Side-chain replacements in a minibinder against an AraC/XylS-type helix-turn-helix domain

The site on this target, an HTH araC/xylS-type domain-containing protein from Oceanicoccus sagamiensis, poses a problem of mixed chemistry. Aliphatic and aromatic side chains lie among serines, charged groups and exposed backbone, so a binder must cover nonpolar surface without stranding polar atoms. The starting design was a helical minibinder of 68 residues that approached the site mainly with helices 1 and 3.

Target sequence: MLFFIYQKITMTPMTYQQKVKSAIGSTLDFNSLPSQEAVARQLHMSARTLTRRLRAENTSFKQVLDLYIEQMIMPLIDDCQYGIEDVARRSGYATKESFTHAFYRWKGVTPTEYRRRIMLAATG

Starting binder sequence: QRKEFKFFYHIFQFQKNDIPNPEGQKAFEKALEPLEKAIKSGDDKGAKEAYEKAKELYKKIVKKFISQ

This is the structural model for those sequences.
């Protein structure tokens, strides 16, 4: 977060991770996670070249995609309008188990426990 | 179907914030107004048309930034 904010404030060129984030958004079909090959094609480079560029920025395609999906999903989880299973089905993860593992990686708790904690905090 | 377009509307609001420049953000936000209106009025055909237009506009906006 701070790195991307700092880059924007200083008017530096877009980093490769910023370009990847934008390309993920344009290729997302909500039934499956976009592949690194598809994103690299959008950026007019090979997947190998993209890997090298992202490594120079101390990240990877998997890490950028993981963060993108987290940032996309979390407002829907925080807004209790949507069932956890509905959000999981539209996250791009193939199964509820893979979604739950990713969510645990993001927040350190299951989606159900996360919502329970939000509701407890709201009541006080 | 309507629940699906409401879900996509929220995703588009997230994607709007990733657009690098204010003019693009504003143009995309304006394109989402017909989608929201169609969802609220129960116009499933209109919602589908507005969804596809917003999706294509997003692609055009970000293409300029990712192909440099």
């Amino acid at each position: 977060m701070l790195f991307f904010i700092y880059q924007k404030i200083t008017m530096t060129p877009m980093t490769y991770q910023q370009k990847v984030k934008s390309a993920i958004g344009s290729t997302l079909d909500f039934n499956s996670l976009p592949s690194q090959e598809a994103v690299a094609r959008q950026l007019h480079m090979s997947a190998r070249t993209l890997t090298r560029r992202l490594r120079a920025e101390n990240t990877s395609f998997k890490q950028v995609l993981d963060l993108y999906i987290e940032q996309m999903i979390m407002p829907l989880i925080d807004d209790c309008q949507y069932g956890i299973e509905d959000v999981a089905r539209r996250s791009g993860y193939a199964t509820k188990e893979s979604f739950t593992h990713a969510f645990y990686r993001w927040k350190g708790v299951t989606p159900t426990e996360y919502r329970r904690r939000i509701m407890l905090a709201a009541t006080g | 179907q309507r629940k699906e377009f409401k879900f996509f509307y929220h995703i588009f609001q997230f994607q709007k914030n990733d657009i690098p420049n204010p003019e693009g953000q504003k143009a995309f936000e304006k394109a989402l107004e017909p989608l929201e209106k169609a969802i609220k009025s129960g116009d499933d055909k209109g919602a589908k048309e507005a969804y596809e237009k917003a999706k294509e506009l997003y692609k055009k906006i970000v293409k300029k930034f990712i192909s440099q």

All structures and effects described here came from computation, and none was measured experimentally. Each variant was made from, and compared with, the best design up to that point, called the incumbent. Residues belong to the binder unless marked as the target's.

Variant 1. Phe7→Met/His10→Arg/Glu36→Lys ranked better than the starting design and became the incumbent. In helix 1, Met7 kept the phenylalanine's contacts with target Leu76 and Arg90 and also reached target Tyr82, Asp86 and Val87, perhaps because its flexible chain followed the surface more closely. Arg10 stayed against target Leu76 and traded the histidine's hydrogen bond to target Tyr82 for a salt bridge with target Asp79. Position 36, in helix 2, made no lasting contact. The individual contributions were not separated.

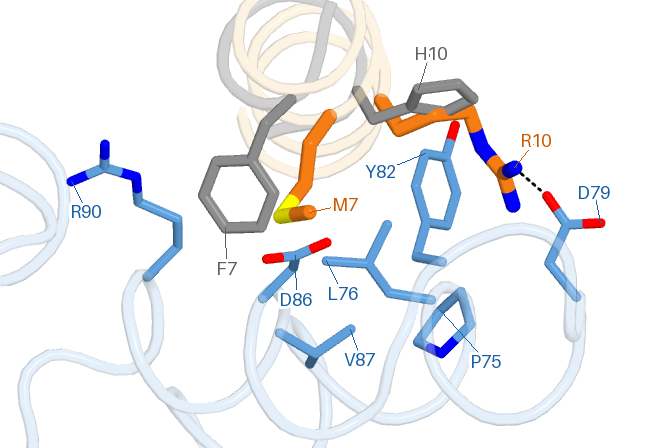
Phe7→Met and His10→Arg near target Leu76, Asp79, Tyr82, Asp86 and Arg90, with old side chains in gray, new ones in orange and target residues in blue. Here and below, any dashes link polar atoms that lie close in one sampled model; the text goes by what most predictions agree on, which may be fewer bonds.

Variant 2. Gln15→Leu/Pro20→Glu was predicted to bind far more weakly and was discarded. Gln15, in helix 1, had hydrogen-bonded to target Tyr68 and the backbone of target Gly25, whereas leucine, which has no polar side-chain atoms, only grazed them. In the following loop, Glu20 brushed target Met14 and Gln18, where proline had made no persistent contact. Either the lost hydrogen bonds or a loosened loop could have been responsible.

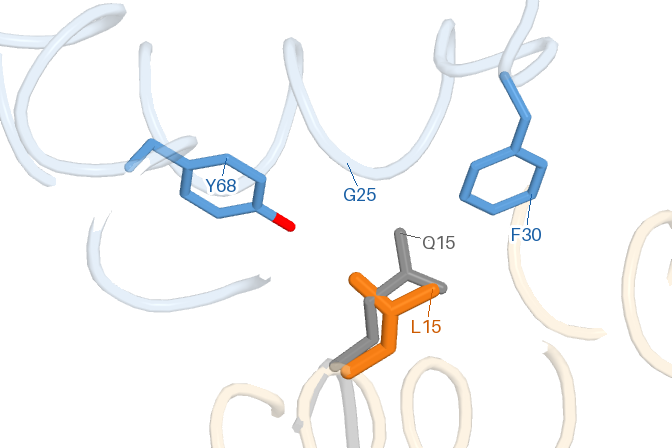
Gln15→Leu with target Gly25, Phe30 and Tyr68.

Variant 3. Val62→Ile left the ranking essentially unchanged and was not adopted. Both β-branched residues rested against target Ser22 and Ser26 from helix 3. The extra carbon apparently fitted but found no new partner.

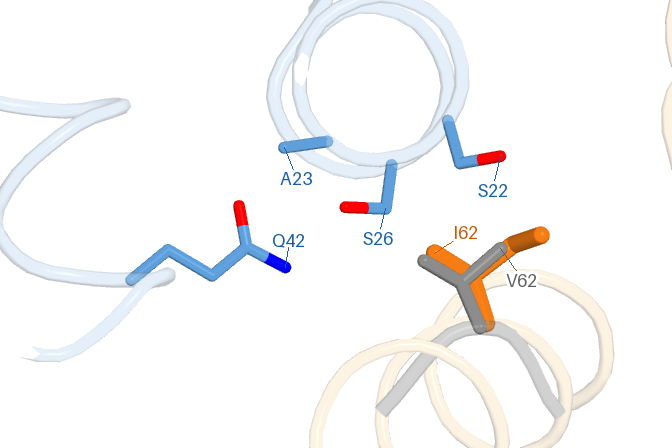
Val62→Ile with target Ser22, Ala23, Ser26 and Gln42.

Variant 4. Lys55→Arg/Ile66→Leu was computed to be favorable, and both helix 3 replacements were carried forward. Lys55 had lacked a stable partner, but the longer arginine donated a hydrogen bond to the backbone of target Leu28 and lay against target Phe30. Leu66 retained the isoleucine's contacts with target Lys19, Gln42 and Leu43 and added target Ala23. The polar anchor, the reshaped packing or both may have supplied the gain.

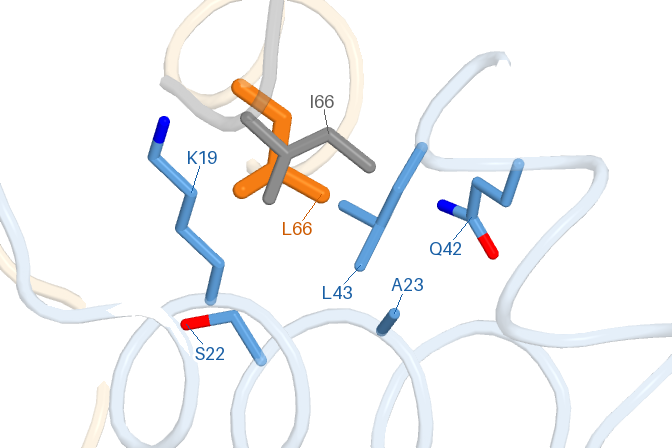
Ile66→Leu with target Lys19, Ser22, Ala23, Gln42 and Leu43.

Variant 5. Asp18→Phe was predicted to bind more tightly and became the incumbent. The aspartate, in helix 1, had formed a salt bridge with target Lys21. Phenylalanine instead lay against that lysine and target Tyr68, and its backbone hydrogen-bonded to target Ser22. Tyr58 gained a hydrogen bond to the backbone of the same serine and Pro20 met target Met14, while Gln15 lost its bond to target Gly25 and Arg55 left target Phe30. Covering the lysine's aliphatic stem and the tyrosine ring was probably worth more than an ion pair competing with water.

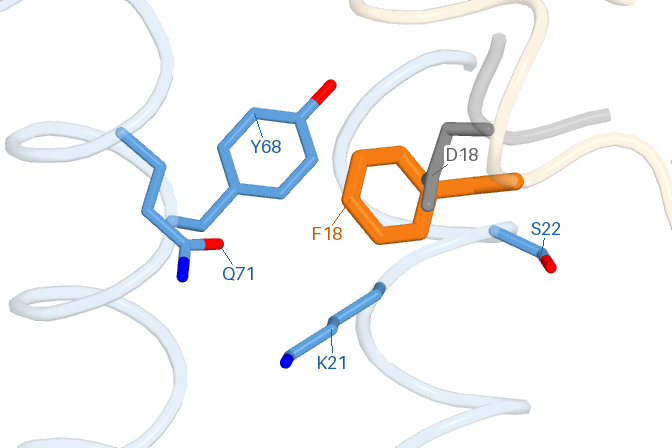
Asp18→Phe with target Lys21, Ser22, Tyr68 and Gln71.

Variant 6. For Gln15→Lys/Pro20→Val, the predicted effect was strongly negative, and the incumbent stood. Lys15 bonded to the backbone of target Gly25 in place of target Tyr68, and Val20 touched target Met14 as proline had. Elsewhere, Arg55 and Tyr58 lost their hydrogen bonds to the target backbone and Ile11 left target Phe30. New contacts, including a salt bridge from Arg55 to target Asp29, evidently did not compensate.

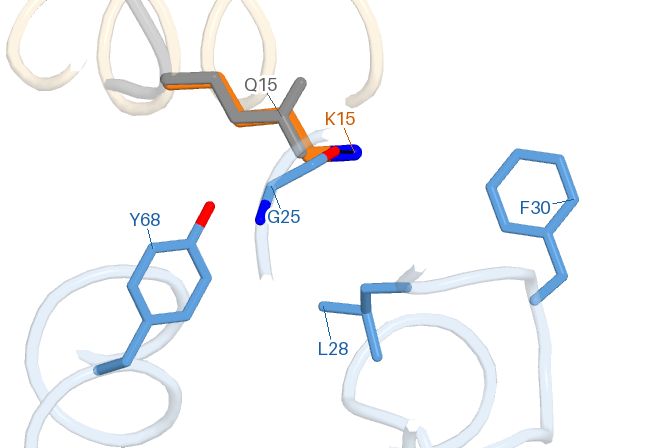
Gln15→Lys with target Gly25, Leu28, Phe30 and Tyr68.

Variant 7. Gln15→Leu alone ranked worse and was dropped. The hydrogen bond to target Tyr68 disappeared, and leucine only skimmed target Gly25, Phe30 and Tyr68. Despite the aromatic rings nearby, this spot seemed to call for a polar tip, as the leucine gained little packing in exchange.

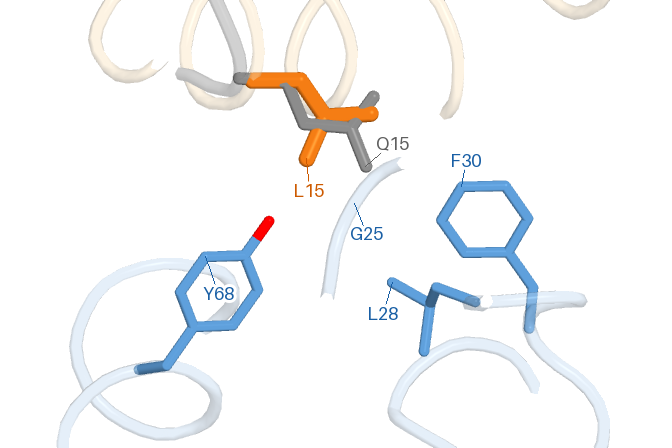
Gln15→Leu with target Gly25, Leu28, Phe30 and Tyr68.

Variant 8. Arg55→Tyr was computed to be unfavorable, so arginine was kept. Both residues hydrogen-bonded to the backbone of target Leu28, and the contacts therefore did not explain the difference. Arginine's flexibility, or its positive charge near target Asp29, may have mattered.

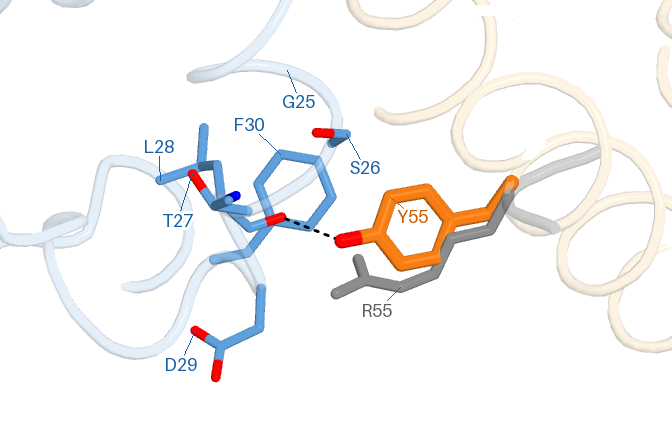
Arg55→Tyr with target residues Gly25 through Phe30.

Variant 9. Lys3→Arg/Met7→Ile/Phe18→Lys was predicted to be severely damaging and was rejected. In helix 1, Arg3 formed a salt bridge with target Asp86, where lysine had only grazed target Tyr82, but the shorter Ile7 lost target Leu76. Lys18 gave up the phenylalanine's contacts with target Lys21, Ser22 and Tyr68 and scarcely reached target Gln71. Lost packing and like charges near target Lys21 were plausible causes, although no replacement was isolated.

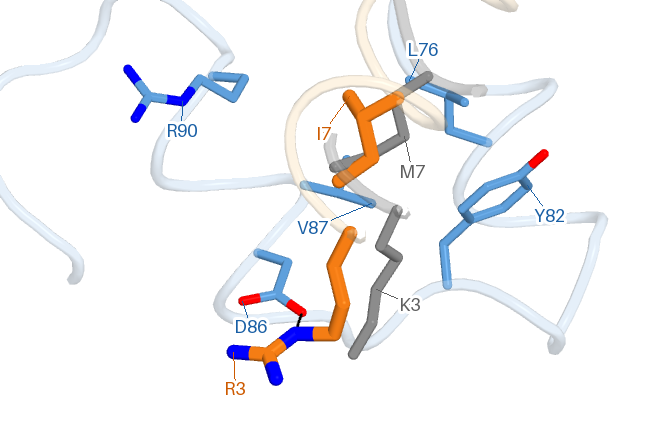
Met7→Ile and Lys3→Arg with target Leu76, Tyr82, Asp86, Val87 and Arg90.

Variant 10. Gln25→Lys/Lys40→Asp had no appreciable predicted effect and was not retained. Both positions lay in helix 2 and made no sustained contact with the target before or after, which probably explains why their charges mattered so little.

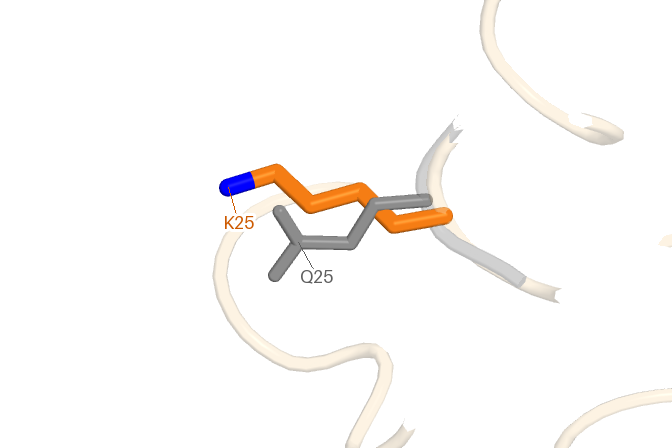
Gln25→Lys, with no target residue close enough to be drawn.

Variant 11. Val62→His ranked far worse, leaving the incumbent in place. Histidine kept the valine's contact with target Ser22 and even added a hydrogen bond to it, so the contacts alone did not account for the loss. Since isoleucine had been accommodated, the broad, polar ring may have fitted poorly or been costly to remove from water.

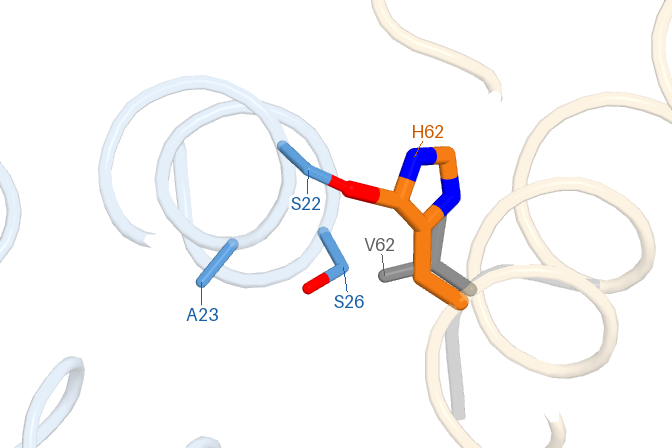
Val62→His with target Ser22, Ala23 and Ser26.

Variant 12. Phe8→Leu/Val62→Ile/Phe65→Gln was predicted to be tolerated, with no gain, and was set aside. Leu8, in helix 1, kept target Arg90 but lost target Phe30, and Gln65, in helix 3, no longer reached target Met14. Meanwhile Ile62 added target Ser26, Ile11 met target Arg90 and Leu66 met target Ser22. The two phenylalanines were either of modest importance or their loss was offset by the new packing.

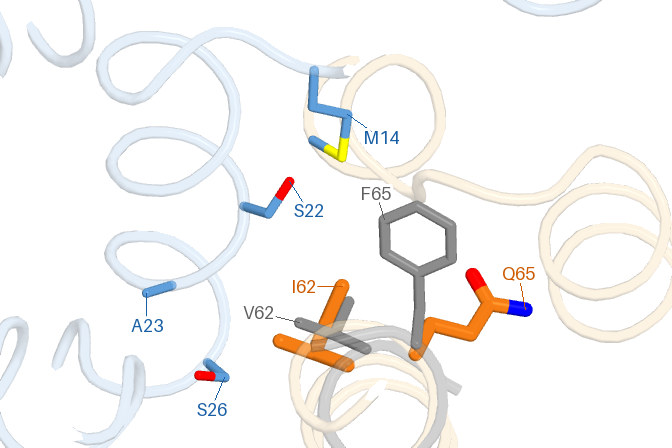
Val62→Ile and Phe65→Gln with target Met14, Ser22, Ala23 and Ser26.

Variant 13. Gln1→Pro/Gln15→Lys/Val62→Ile ranked level with the incumbent and did not displace it. The N-terminal residue stayed clear of the target, and Ile62 again added target Ser26. As in variant 6, Lys15 exchanged target Tyr68 for the backbone of target Gly25, and Arg55 and Tyr58 lost their hydrogen bonds to the target backbone. Those changes were thus bearable here, which pointed to Pro20→Val as the likelier liability in variant 6.

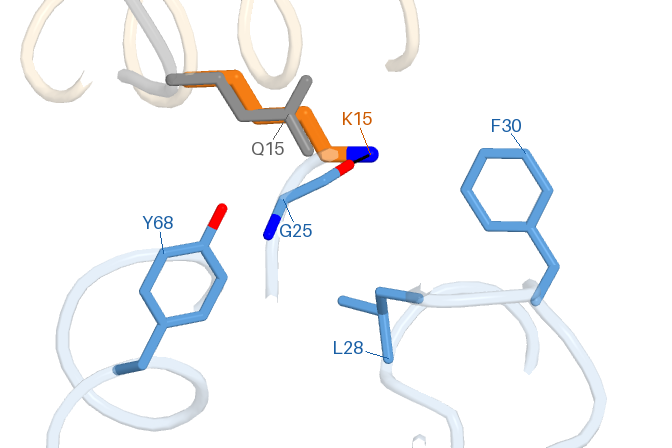
Gln15→Lys with target Gly25, Leu28, Phe30 and Tyr68.

Variant 14. Met7→Leu/Phe14→Leu/Pro20→Ile was computed to be highly unfavorable and was not kept. Leu7 had the same partners as methionine, and Ile20 still touched target Met14. The clearest change was at position 14 in helix 1, where leucine kept target Met72 but left target Tyr68 and Gln71 for target Pro75 and Leu76. Tyr58 also lost its bond to target Ser22. This variant alone could not apportion the penalty.

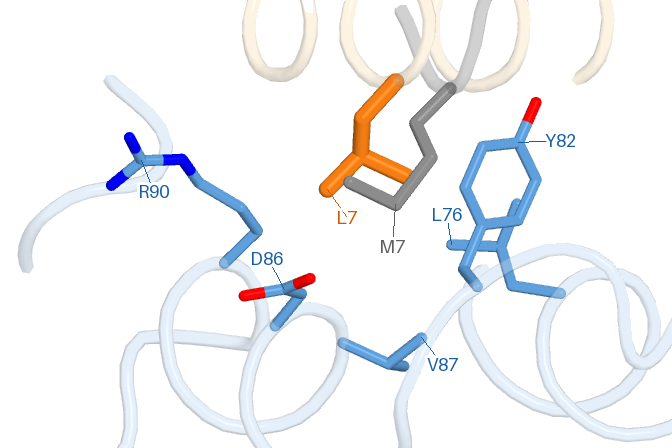
Met7→Leu with target Leu76, Tyr82, Asp86, Val87 and Arg90.

Variant 15. Pro20→Ile by itself was predicted to bind more weakly, and proline was retained. Both residues contacted target Met14, so the contacts offered no explanation. Proline restricts backbone rotation and may have held the loop after helix 1 in shape, an inference consistent with the poor ranking of the variants carrying glutamate or valine there.

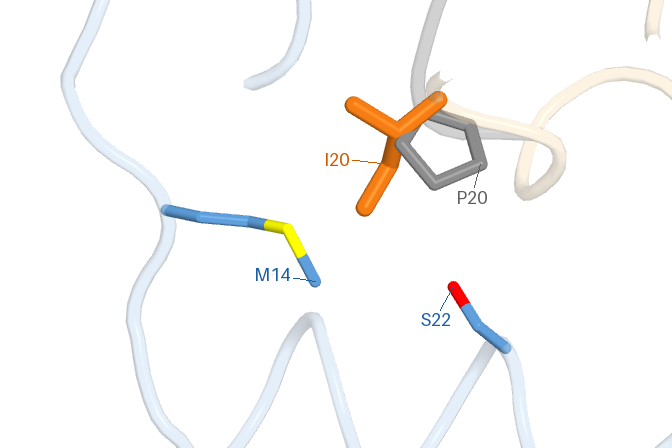
Pro20→Ile with target Met14 and Ser22.

Variant 16. With Phe14→Leu alone, the predicted effect was strongly negative, and the replacement was rejected. Leucine touched target Met72 and Pro75 but again lost target Tyr68 and Gln71. Gln15 and Phe18 picked up nearby contacts without repairing the loss. The flat ring probably spanned a surface that a smaller, branched chain could not, and its removal could account for much of the penalty in variant 14.

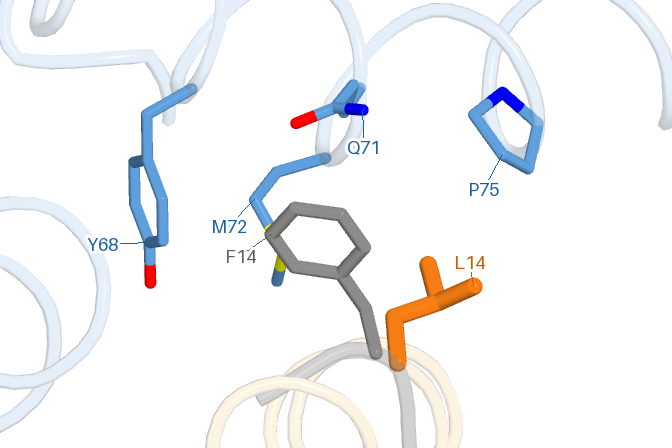
Phe14→Leu with target Tyr68, Gln71, Met72 and Pro75.

Variant 17. Phe18→Met ranked worse and was not carried forward. Methionine made only glancing contact with target Lys21, Ser22 and Tyr68, and the hydrogen bonds to target Ser22 from the residue 18 backbone and from Tyr58 were lost. Hydrophobicity alone appeared insufficient, and the rigid ring may also have helped seat the neighboring polar groups.

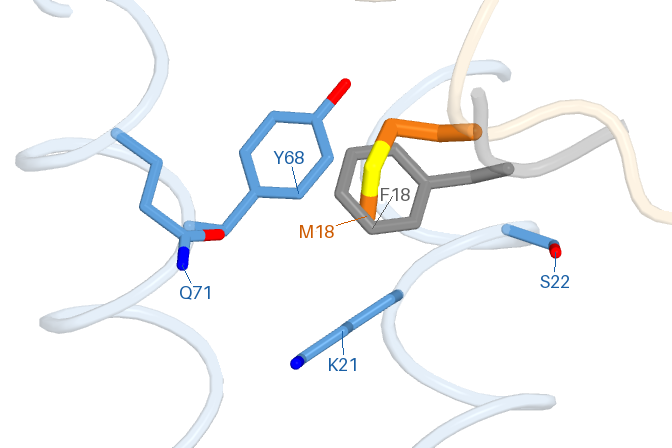
Phe18→Met with target Lys21, Ser22, Tyr68 and Gln71.

The best design overall was variant 5, which carried Phe7→Met/His10→Arg/Asp18→Phe/Glu36→Lys/Lys55→Arg/Ile66→Leu. It ranked far better than the starting design, and its interface was predicted with confidence.

Final binder sequence: QRKEFKMFYRIFQFQKNFIPNPEGQKAFEKALEPLKKAIKSGDDKGAKEAYEKARELYKKIVKKFLSQ

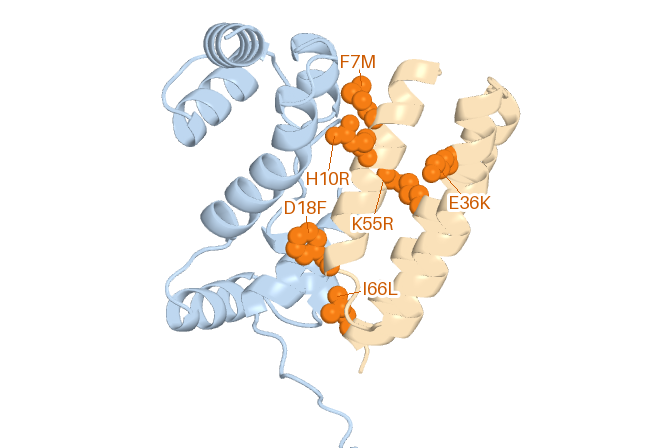
The final complex, with the target in pale blue, the binder in pale orange and side chains differing from the start as orange spheres.

Against this target, the predictions favored a nonpolar face on helix 1 edged with polar contacts. The clearest preferences were for phenylalanine at position 14, over target Tyr68, Gln71 and Met72, and at position 18, against target Lys21 and Tyr68. Met7 and Ile11 extended this face across target Leu76, while Glu4 and Arg10 paired with target Arg90 and Asp79, although none of these was tested alone. Position 15 suited a long hydrogen-bond donor such as glutamine, and the loop suited proline at position 20.

On helix 3, the predictions favored arginine at position 55, toward the backbone of target Leu28, and valine or isoleucine at position 62, against target Ser22. Tyr58 bonded to that serine's backbone, and Leu66 covered target Lys19, Ala23 and Leu43. Phe8, Phe65 and the tested helix 2 positions appeared more permissive. The predictions argued against giving up either ring at positions 14 and 18, replacing Pro20, or placing leucine at 15, tyrosine at 55 or histidine at 62. An added salt bridge or hydrogen bond did not by itself ensure a better ranking.